Q: What surface of the target does the binder cover?

A: The target is an XRE-family helix-turn-helix transcriptional regulator from Flavobacteriales. The binder covers a hydrophobic patch on its helices and pairs with a strand that follows them. All structures and effects here are computed, with no experimental confirmation.

Q: The target sequence is: MTLGEKLRQARINKNYSQEYMAEVLEISQKTYSNFENDKTSPNFSQIEKISTTLEVSILDFLTDNKPSFNYSISGGNNNNGYVVNQIPEKLIEQYELRIKKLEEENKYLKSVLDRMIK

The 92-residue binder starts as: GSPPKIKASFSGFASPRLIFEYMFQLVRKKIKDEEEKKELDKVFEIAMEELEKGGGEFTIPESNFTELQKKKIEELLKEIKEFLKKNGLLNN

In silico complex, binder last:
């Protein structure tokens, strides 16, 4: 389903008119209708307000049945780049959690030190 | 060899532009350093323009970015993948 089709379905499920949605967004009904017909796309602020009004999460609007996201960084210079393909994704997650934990411990220790110095 | 490139692809999203912007905003909120935010903003603008041209994917030579910018785009792409996995949106 396209974004416009998802917007229309969610609006109909709430039994709201296009005119009502346009009023909420402070735009013309024609502008809102163009979102539902896939002629234009809402900006991020507009999709946030639509999400709140229709009580549908932004992720539900923006995802389809089989979402996929892939990225790669092809390092031709080892001194200046990461070799992401050589590090298992789970290992990266472990390092990030460890970094977060160490940052929290540092913040805690600073707060303890601050209380002792008072 | 071939010049190093940064590649990303969104498939199965109703709007690759909006999901990319949503993830950008989430990552941006975590950054407290104003210089890092500015560099992330520059990186996002470049990548978003290419994403729109590519219809949900982009390929950008690494030479288009400073070292800090390369770090920021890599962090952004990594955070996107982690977020989508944690929310069960990948591998379904």
């Amino acid at each position: 389903m396209t974004l416009g089709e998802k917007l229309r379905q969610a609006r109909i499920n709430k039994n709201y008119s296009q005119e009502y949605m346009a009023e909420v967004l402070e735009i013309s009904q024609k502008t809102y209708s163009n979102f539902e017909n896939d002629k234009t796309s809402p900006n991020f602020s507009q999709i946030e307000k639509i999400s709140t009004t229709l009580e549908v999460s932004i992720l539900d609007f923006l995802t389809d049945n089989k979402p996929s996201f892939n990225y790669s960084i092809s390092g031709g210079n080892n001194n200046n780049g990461y070799v992401v393909n050589q590090i298992p994704e789970k290992l990266i997650e472990q390092y990030e959690l460890r970094i977060k934990k160490l940052e929290e411990e540092n913040k805690y220790l600073k707060s303890v030190l601050d209380r002792m110095i008072k | 060899g071939s010049p190093p490139k940064i590649k990303a692809s969104f498939s199965g999203f109703a709007s690759p532009r909006l999901i990319f912007e949503y993830m950008f905003q989430l990552v941006r909120k975590k950054i407290k350093d104003e210089e890092e935010k500015k560099e992330l903003d520059k990186v996002f603008e470049i990548a978003m323009e290419e994403l729109e041209k590519g219809g949900g994917e982009f390929t950008i030579p690494e030479s288009n970015f400073t070292e800090l910018q390369k770090k920021k785009i890599e962090e952004l792409l990594k955070e996107i993948k982690e977020f989508l996995k944690k929310n069960g949106l990948l591998n379904n």

Does Leu18→Met in the binder hurt binding?

A: Yes, it is predicted to. Leu18 rests against target Ile47 and Leu62, and with methionine no reliable complex emerges. The longer, more flexible chain probably fits this patch less snugly.

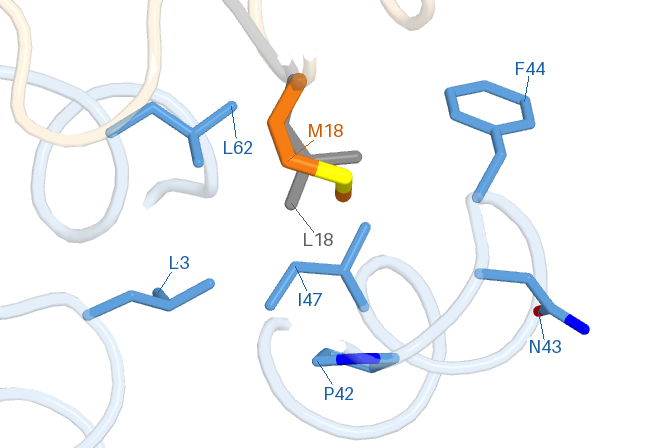
Leu18→Met near target Ile47 and Leu62, with the old side chain gray, the new one orange and target residues blue. These views use one predicted model apiece and draw its polar contacts as dashes; the description keeps to bonds found in a majority of the models.

Q: If we swap in Phe10→Gln/Gly12→Lys/Glu21→Met, does the binder hold on any differently?

A: Yes, its predicted hold is far weaker. Phe10 meets target Phe69, Gly12 makes a backbone hydrogen bond with target Asp64, and Glu21 touches target Phe44. The mutant has no dependable placement, perhaps through losing the aromatic pairing, though the changes cannot be separated.

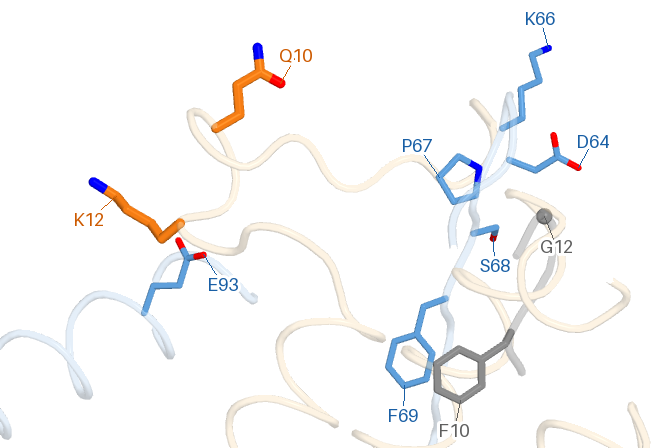
Gly12→Lys and Phe10→Gln near target Asp64 and Phe69.

Q: Is Leu18→Ala a stronger binder?

A: No, it is predicted to be weaker, with an uncertain position. A methyl group probably cannot span target Ile47 and Leu62 as leucine does.

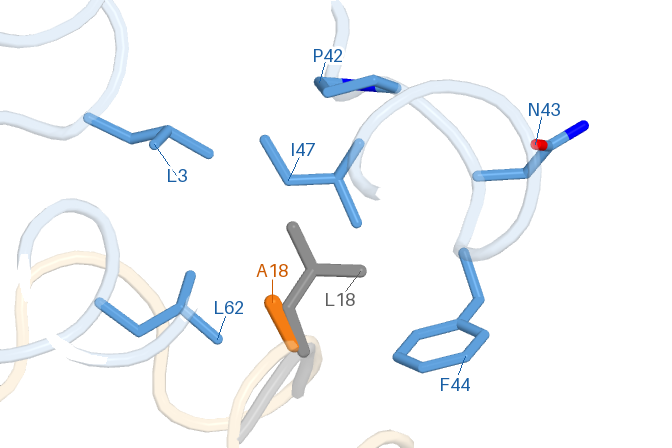
Leu18→Ala near target Ile47 and Leu62.

Q: Phe10→Tyr would impair recognition of the target. True?

A: True, predicted recognition suffers badly. Just one added hydroxyl leaves the docking unresolved, suggesting that the space beside target Phe69 is too tight or too nonpolar for it.

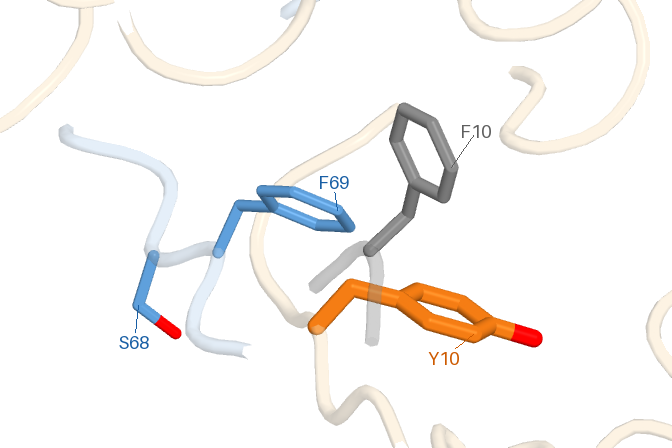
Phe10→Tyr beside target Ser68 and Phe69.

Q: Say what Phe13→Leu/Arg17→Ala/Lys85→Glu does to the interaction.

A: It greatly loosens the modelled interaction, leaving no clear arrangement. Phe13 lies against target Thr63 and Pro67, and Arg17 hydrogen-bonds to the backbone of target Pro42. Lys85 has no lasting contact, so losing the ring or that bond is the likelier cause.

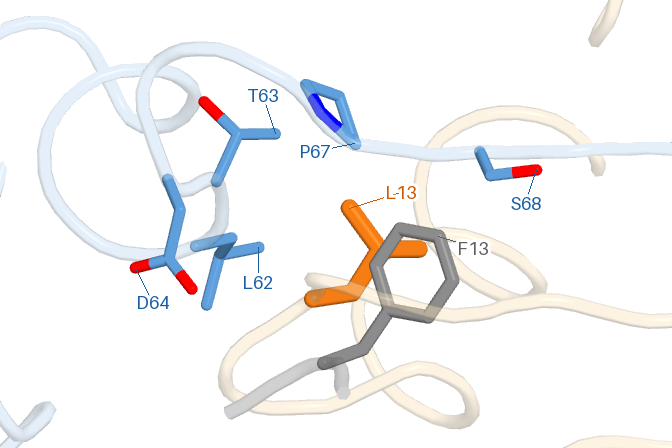
Phe13→Leu near target Thr63 and Pro67.

Q: Does Glu67→Gln/Ile80→Gln/Leu89→Glu hurt binding?

A: Yes, severely, in the prediction. Glu67 is off the interface, but Ile80 touches target Phe69, and Leu89 touches target Leu59 and Thr63. Making two greasy contacts polar may be why no convincing complex forms.

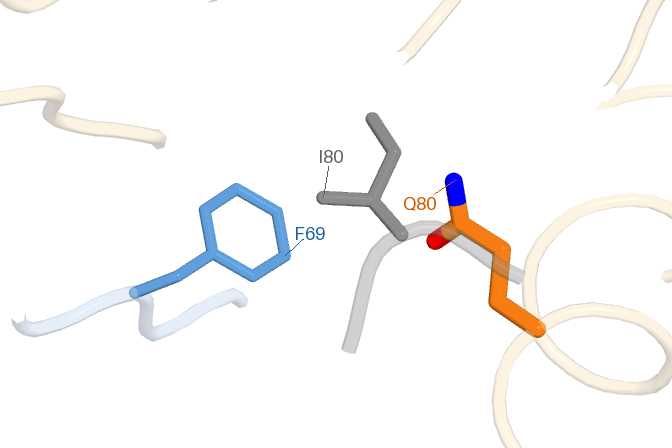
Ile80→Gln beside target Phe69.

Q: With Ile6→Val/Glu67→Ala, is the hold any different?

A: Not really; the predicted hold is about the same. Valine, another branched residue suited to strands, keeps the contact with target Ile73. Binder position 67 still has no steady partner.

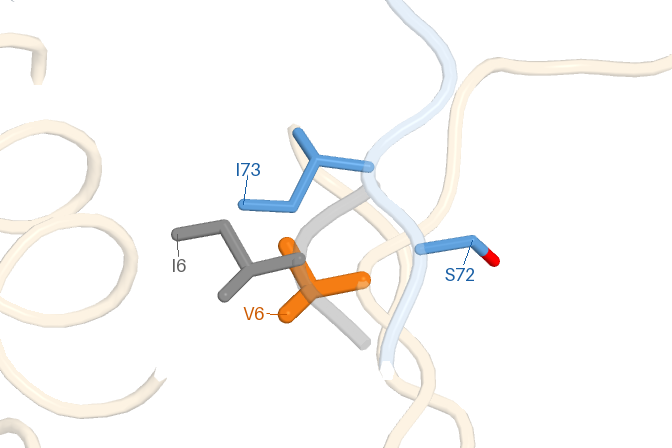
Ile6→Val beside target Ser72 and Ile73.

Q: Is Phe10→Lys/Phe13→Trp/Ala14→Ile a stronger binder?

A: No, it is expected to be far weaker, with no settled placement. Ala14 nestles among target Leu3, Lys6 and Leu62, bonding to the last through its backbone. Extra bulk there or at Phe13 could clash, and lysine puts a charge beside target Phe69; any could be responsible.

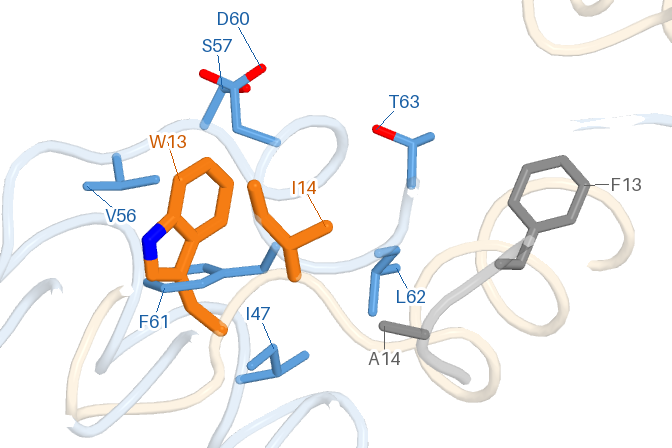
Phe13→Trp and Ala14→Ile near target Phe61, Leu62 and Thr63.

Q: Phe13→Ile/Leu18→Ile/Ile19→Glu would impair recognition. True?

A: True, predicted recognition falls sharply and the docking becomes uncertain. Leu18 and Ile19 both cover target Leu62, which a charged glutamate should suit poorly. The reshaped Leu18 and lost Phe13 ring may also contribute.

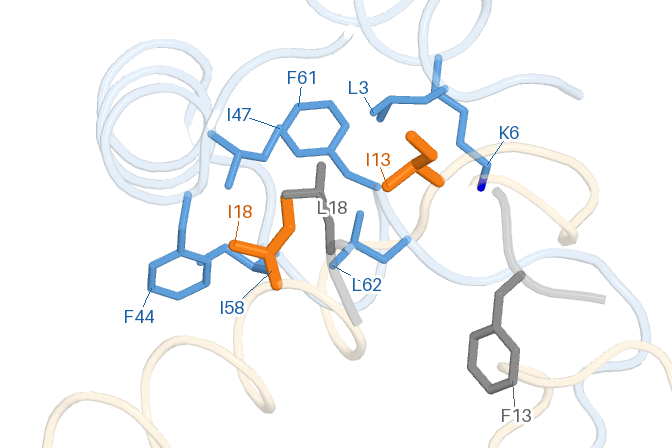
Leu18→Ile and Phe13→Ile near target Ile47 and Leu62.

Q: What does Lys7→Leu/Glu67→Lys/Lys81→Ser do to the interaction?

A: Nothing notable is predicted, so the parent sequence stays. Leu7 retains the backbone bond to target Ser72 and adds some packing there, while Ser81 still touches target Phe69 and Tyr71. Strand pairing uses the backbone, which may explain the tolerance at Lys7.

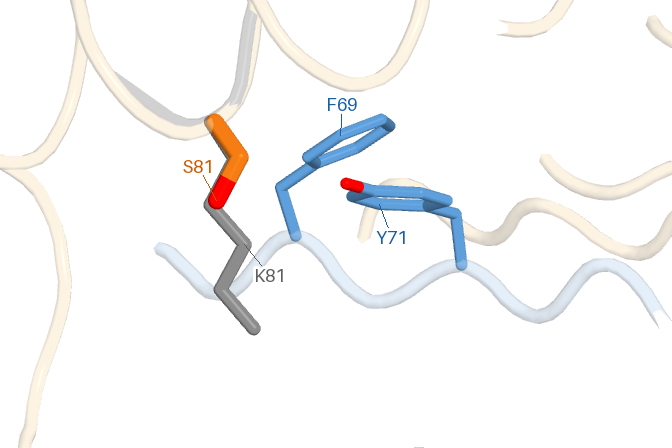
Lys81→Ser beside target Phe69 and Tyr71.

Q: Does Ala14→Glu/Glu74→Gln hurt binding?

A: Yes, predicted binding drops steeply, with no trustworthy pose. Glu74→Gln is a conservative change beside target Ile73. A large, charged residue in alanine's niche by target Leu3 and Leu62 seems the likelier culprit.

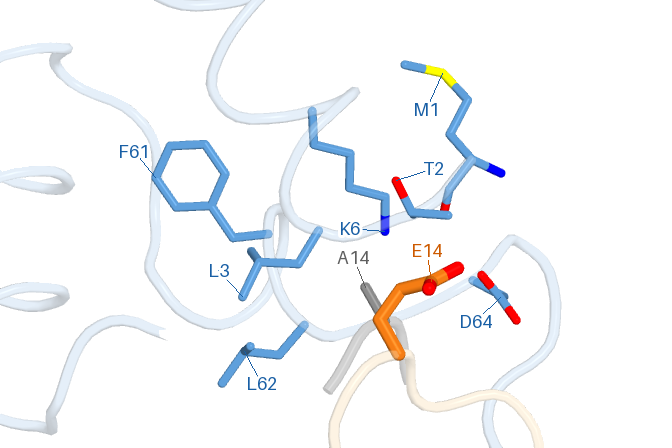
Ala14→Glu near target Leu3, Lys6 and Leu62.

Q: If we swap in Asn92→Arg, does the hold change?

A: Not appreciably, in the prediction. Neither residue at this end of the binder makes steady contact with the target.

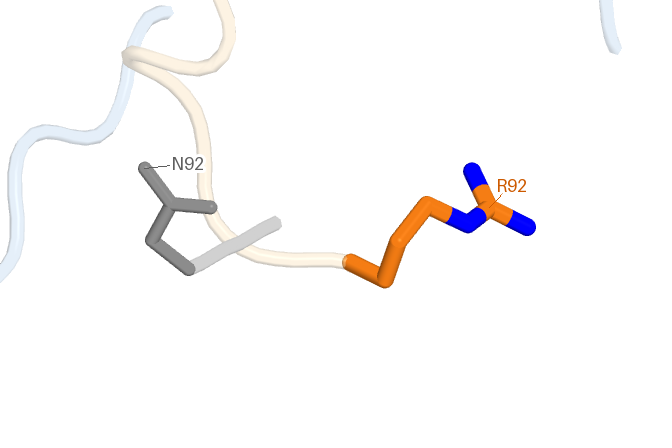
Asn92→Arg, with no target residue close enough to show.

Q: Is Lys5→Glu/Lys86→Leu a stronger binder?

A: Yes, it is predicted to be stronger, and it becomes the parent sequence. Glu5 keeps the backbone bond to target Ser74, Leu86 grazes target Gln86 and Pro88 where lysine had no regular partner, and binder Leu18 gains contact with target Phe44. These modest differences do not clearly explain the gain.

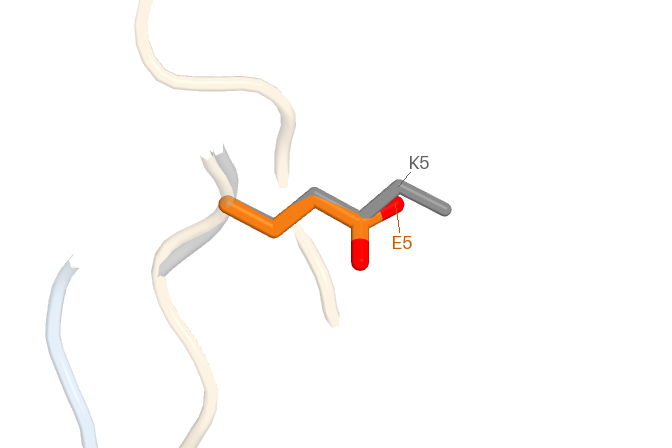
Lys5→Glu, with no target residue close enough to show.

Q: Lys78→Arg/Asn87→Tyr/Gly88→Asn would impair recognition. True?

A: Not true; predicted recognition stays steady, and the parent sequence is kept. Arg78 settles against target Tyr82, which lysine only brushes. Tyr87 trades a bond to the target's Lys90 backbone for one to Thr63, plus packing on Thr63, Pro67 and Leu91. Asn88 bonds to the target's Pro67 backbone. However, binder Leu89 and Leu90 lose contacts, perhaps cancelling the gains.

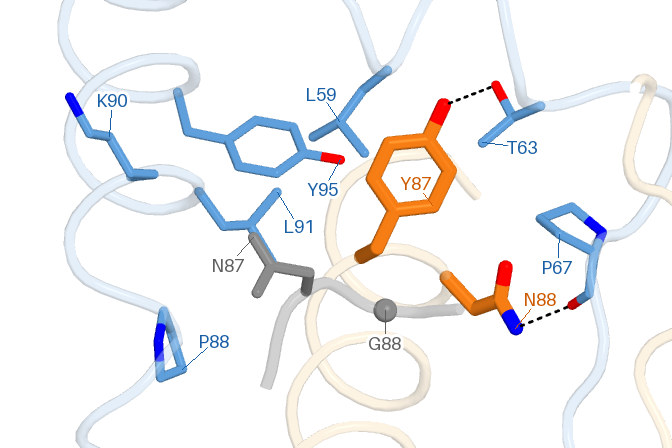
Asn87→Tyr and Gly88→Asn near target Thr63, Pro67 and Leu91.

Q: Say what Leu77→Ala does to the interaction.

A: It loosens the predicted interaction drastically. Leu77 lies against target Phe69 and Tyr71, and alanine probably leaves a gap beside both rings. The binder no longer finds a well-defined position.

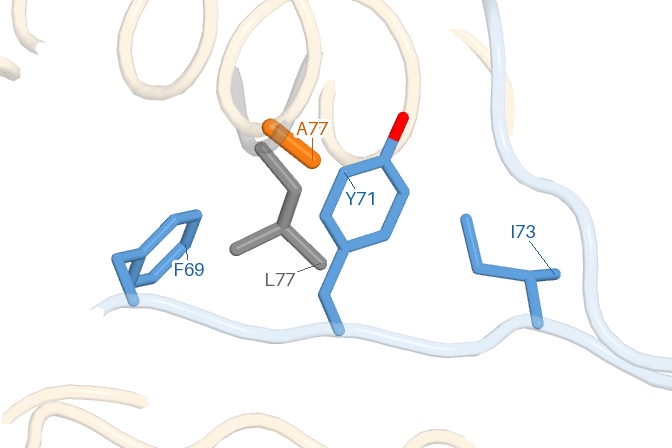
Leu77→Ala near target Phe69 and Tyr71.

Q: Does Ile19→Phe/Lys78→Arg/Asn87→Tyr hurt binding?

A: No, it is predicted to help, and this mutant becomes the parent sequence. Phe19 reaches target Leu59 as well as Leu62, Tyr87 now rests on that same Leu59, and Arg78 only skims target Tyr71. The binder shifts: Ser15 gains a backbone bond to target Leu62 and Leu86 meets target Tyr95, while Leu89 and Leu90 lose contacts. Fuller coverage of the target's leucines plausibly helps.

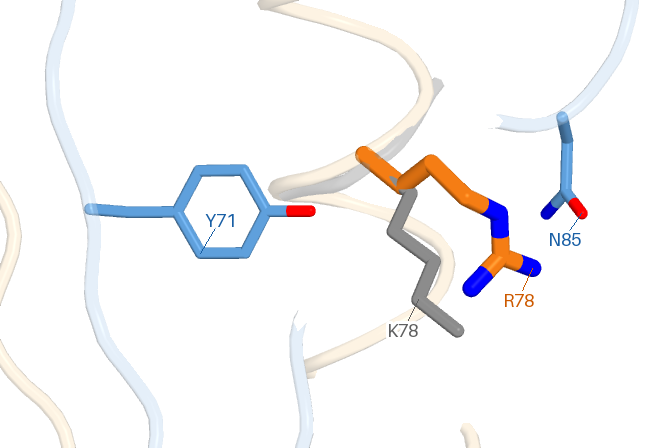
Lys78→Arg near target Tyr71 and Asn85.

Q: With Gly12→Asn/Leu18→Ile, does the binder hold on differently?

A: Yes, its predicted hold weakens. Asn12 keeps the bond to target Asp64 and adds one to the target's Lys66 backbone. But Ile18 touches only target Leu62, whereas leucine also reaches Asn43, Phe44 and Ile47. Binder Glu21 and Tyr22 lose contacts too, so new hydrogen bonds apparently fail to offset poorer packing.

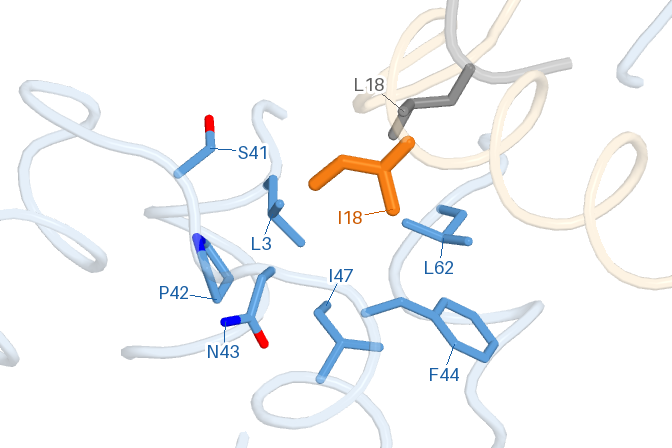
Leu18→Ile near target Phe44, Ile47 and Leu62.

Q: Is Gly88→Asn a stronger binder?

A: Yes, it is predicted to be much stronger, and it is carried forward. Glycine has no stable contact, whereas asparagine hydrogen-bonds to the backbone of target Pro67. Binder Tyr87 gains a bond to target Thr63, and binder Leu84 and Glu62 meet target Ser68 and Ser74, respectively, although Leu86 leaves target Tyr95. The earlier neutral mutant containing Asn88 differs from this one only in having Ile19, suggesting that the benefit depends on Phe19.

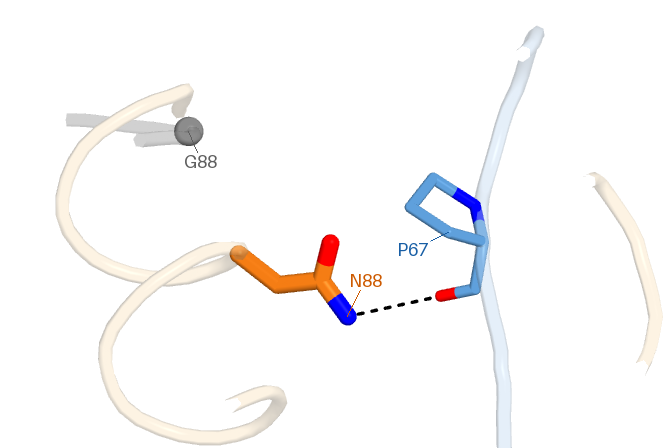
Gly88→Asn beside target Pro67.

Q: Which design is best overall?

A: That one, predicted to bind far better than the start. It carries Lys5→Glu/Ile19→Phe/Lys78→Arg/Lys86→Leu/Asn87→Tyr/Gly88→Asn.

Its sequence is: GSPPEIKASFSGFASPRLFFEYMFQLVRKKIKDEEEKKELDKVFEIAMEELEKGGGEFTIPESNFTELQKKKIEELLREIKEFLKLYNLLNN

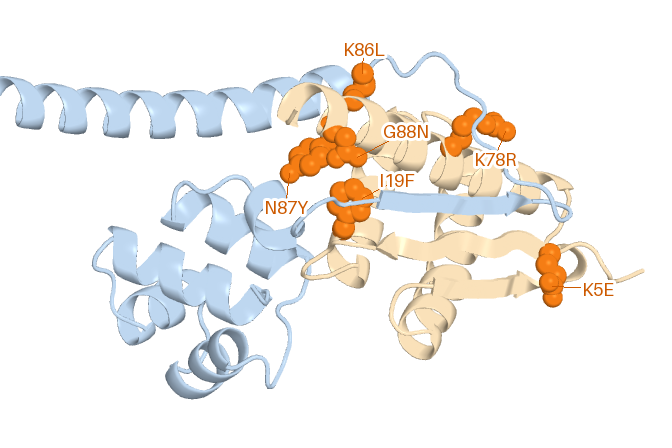
The final complex, with the target pale blue, the binder pale orange and the changed side chains as orange spheres.

Q: What does this target want from a binder?

A: The predictions favor a strand, binder residues 5 to 11, paired with target Ser68 to Ser74, with nonpolar Phe10, Leu77 and Ile80 surrounding target Phe69. On the target's helical patch of Phe44, Ile47, Leu59 and Leu62, they favor leucine at binder position 18 and aromatic Phe19 and Tyr22. Binder Tyr87 and Asn88 add hydrogen bonds to target Thr63 and Pro67. Less directly, combined changes support keeping the ring of Phe13, the small Ala14 and the bond-donating Arg17.

They argue against a hydroxyl on Phe10, shrinking Leu77, reshaping Leu18 and, more tentatively, putting bulk at Ala14 or polar groups in the hydrophobic contacts. Binder positions 7, 67, 81 and 92 appear more forgiving.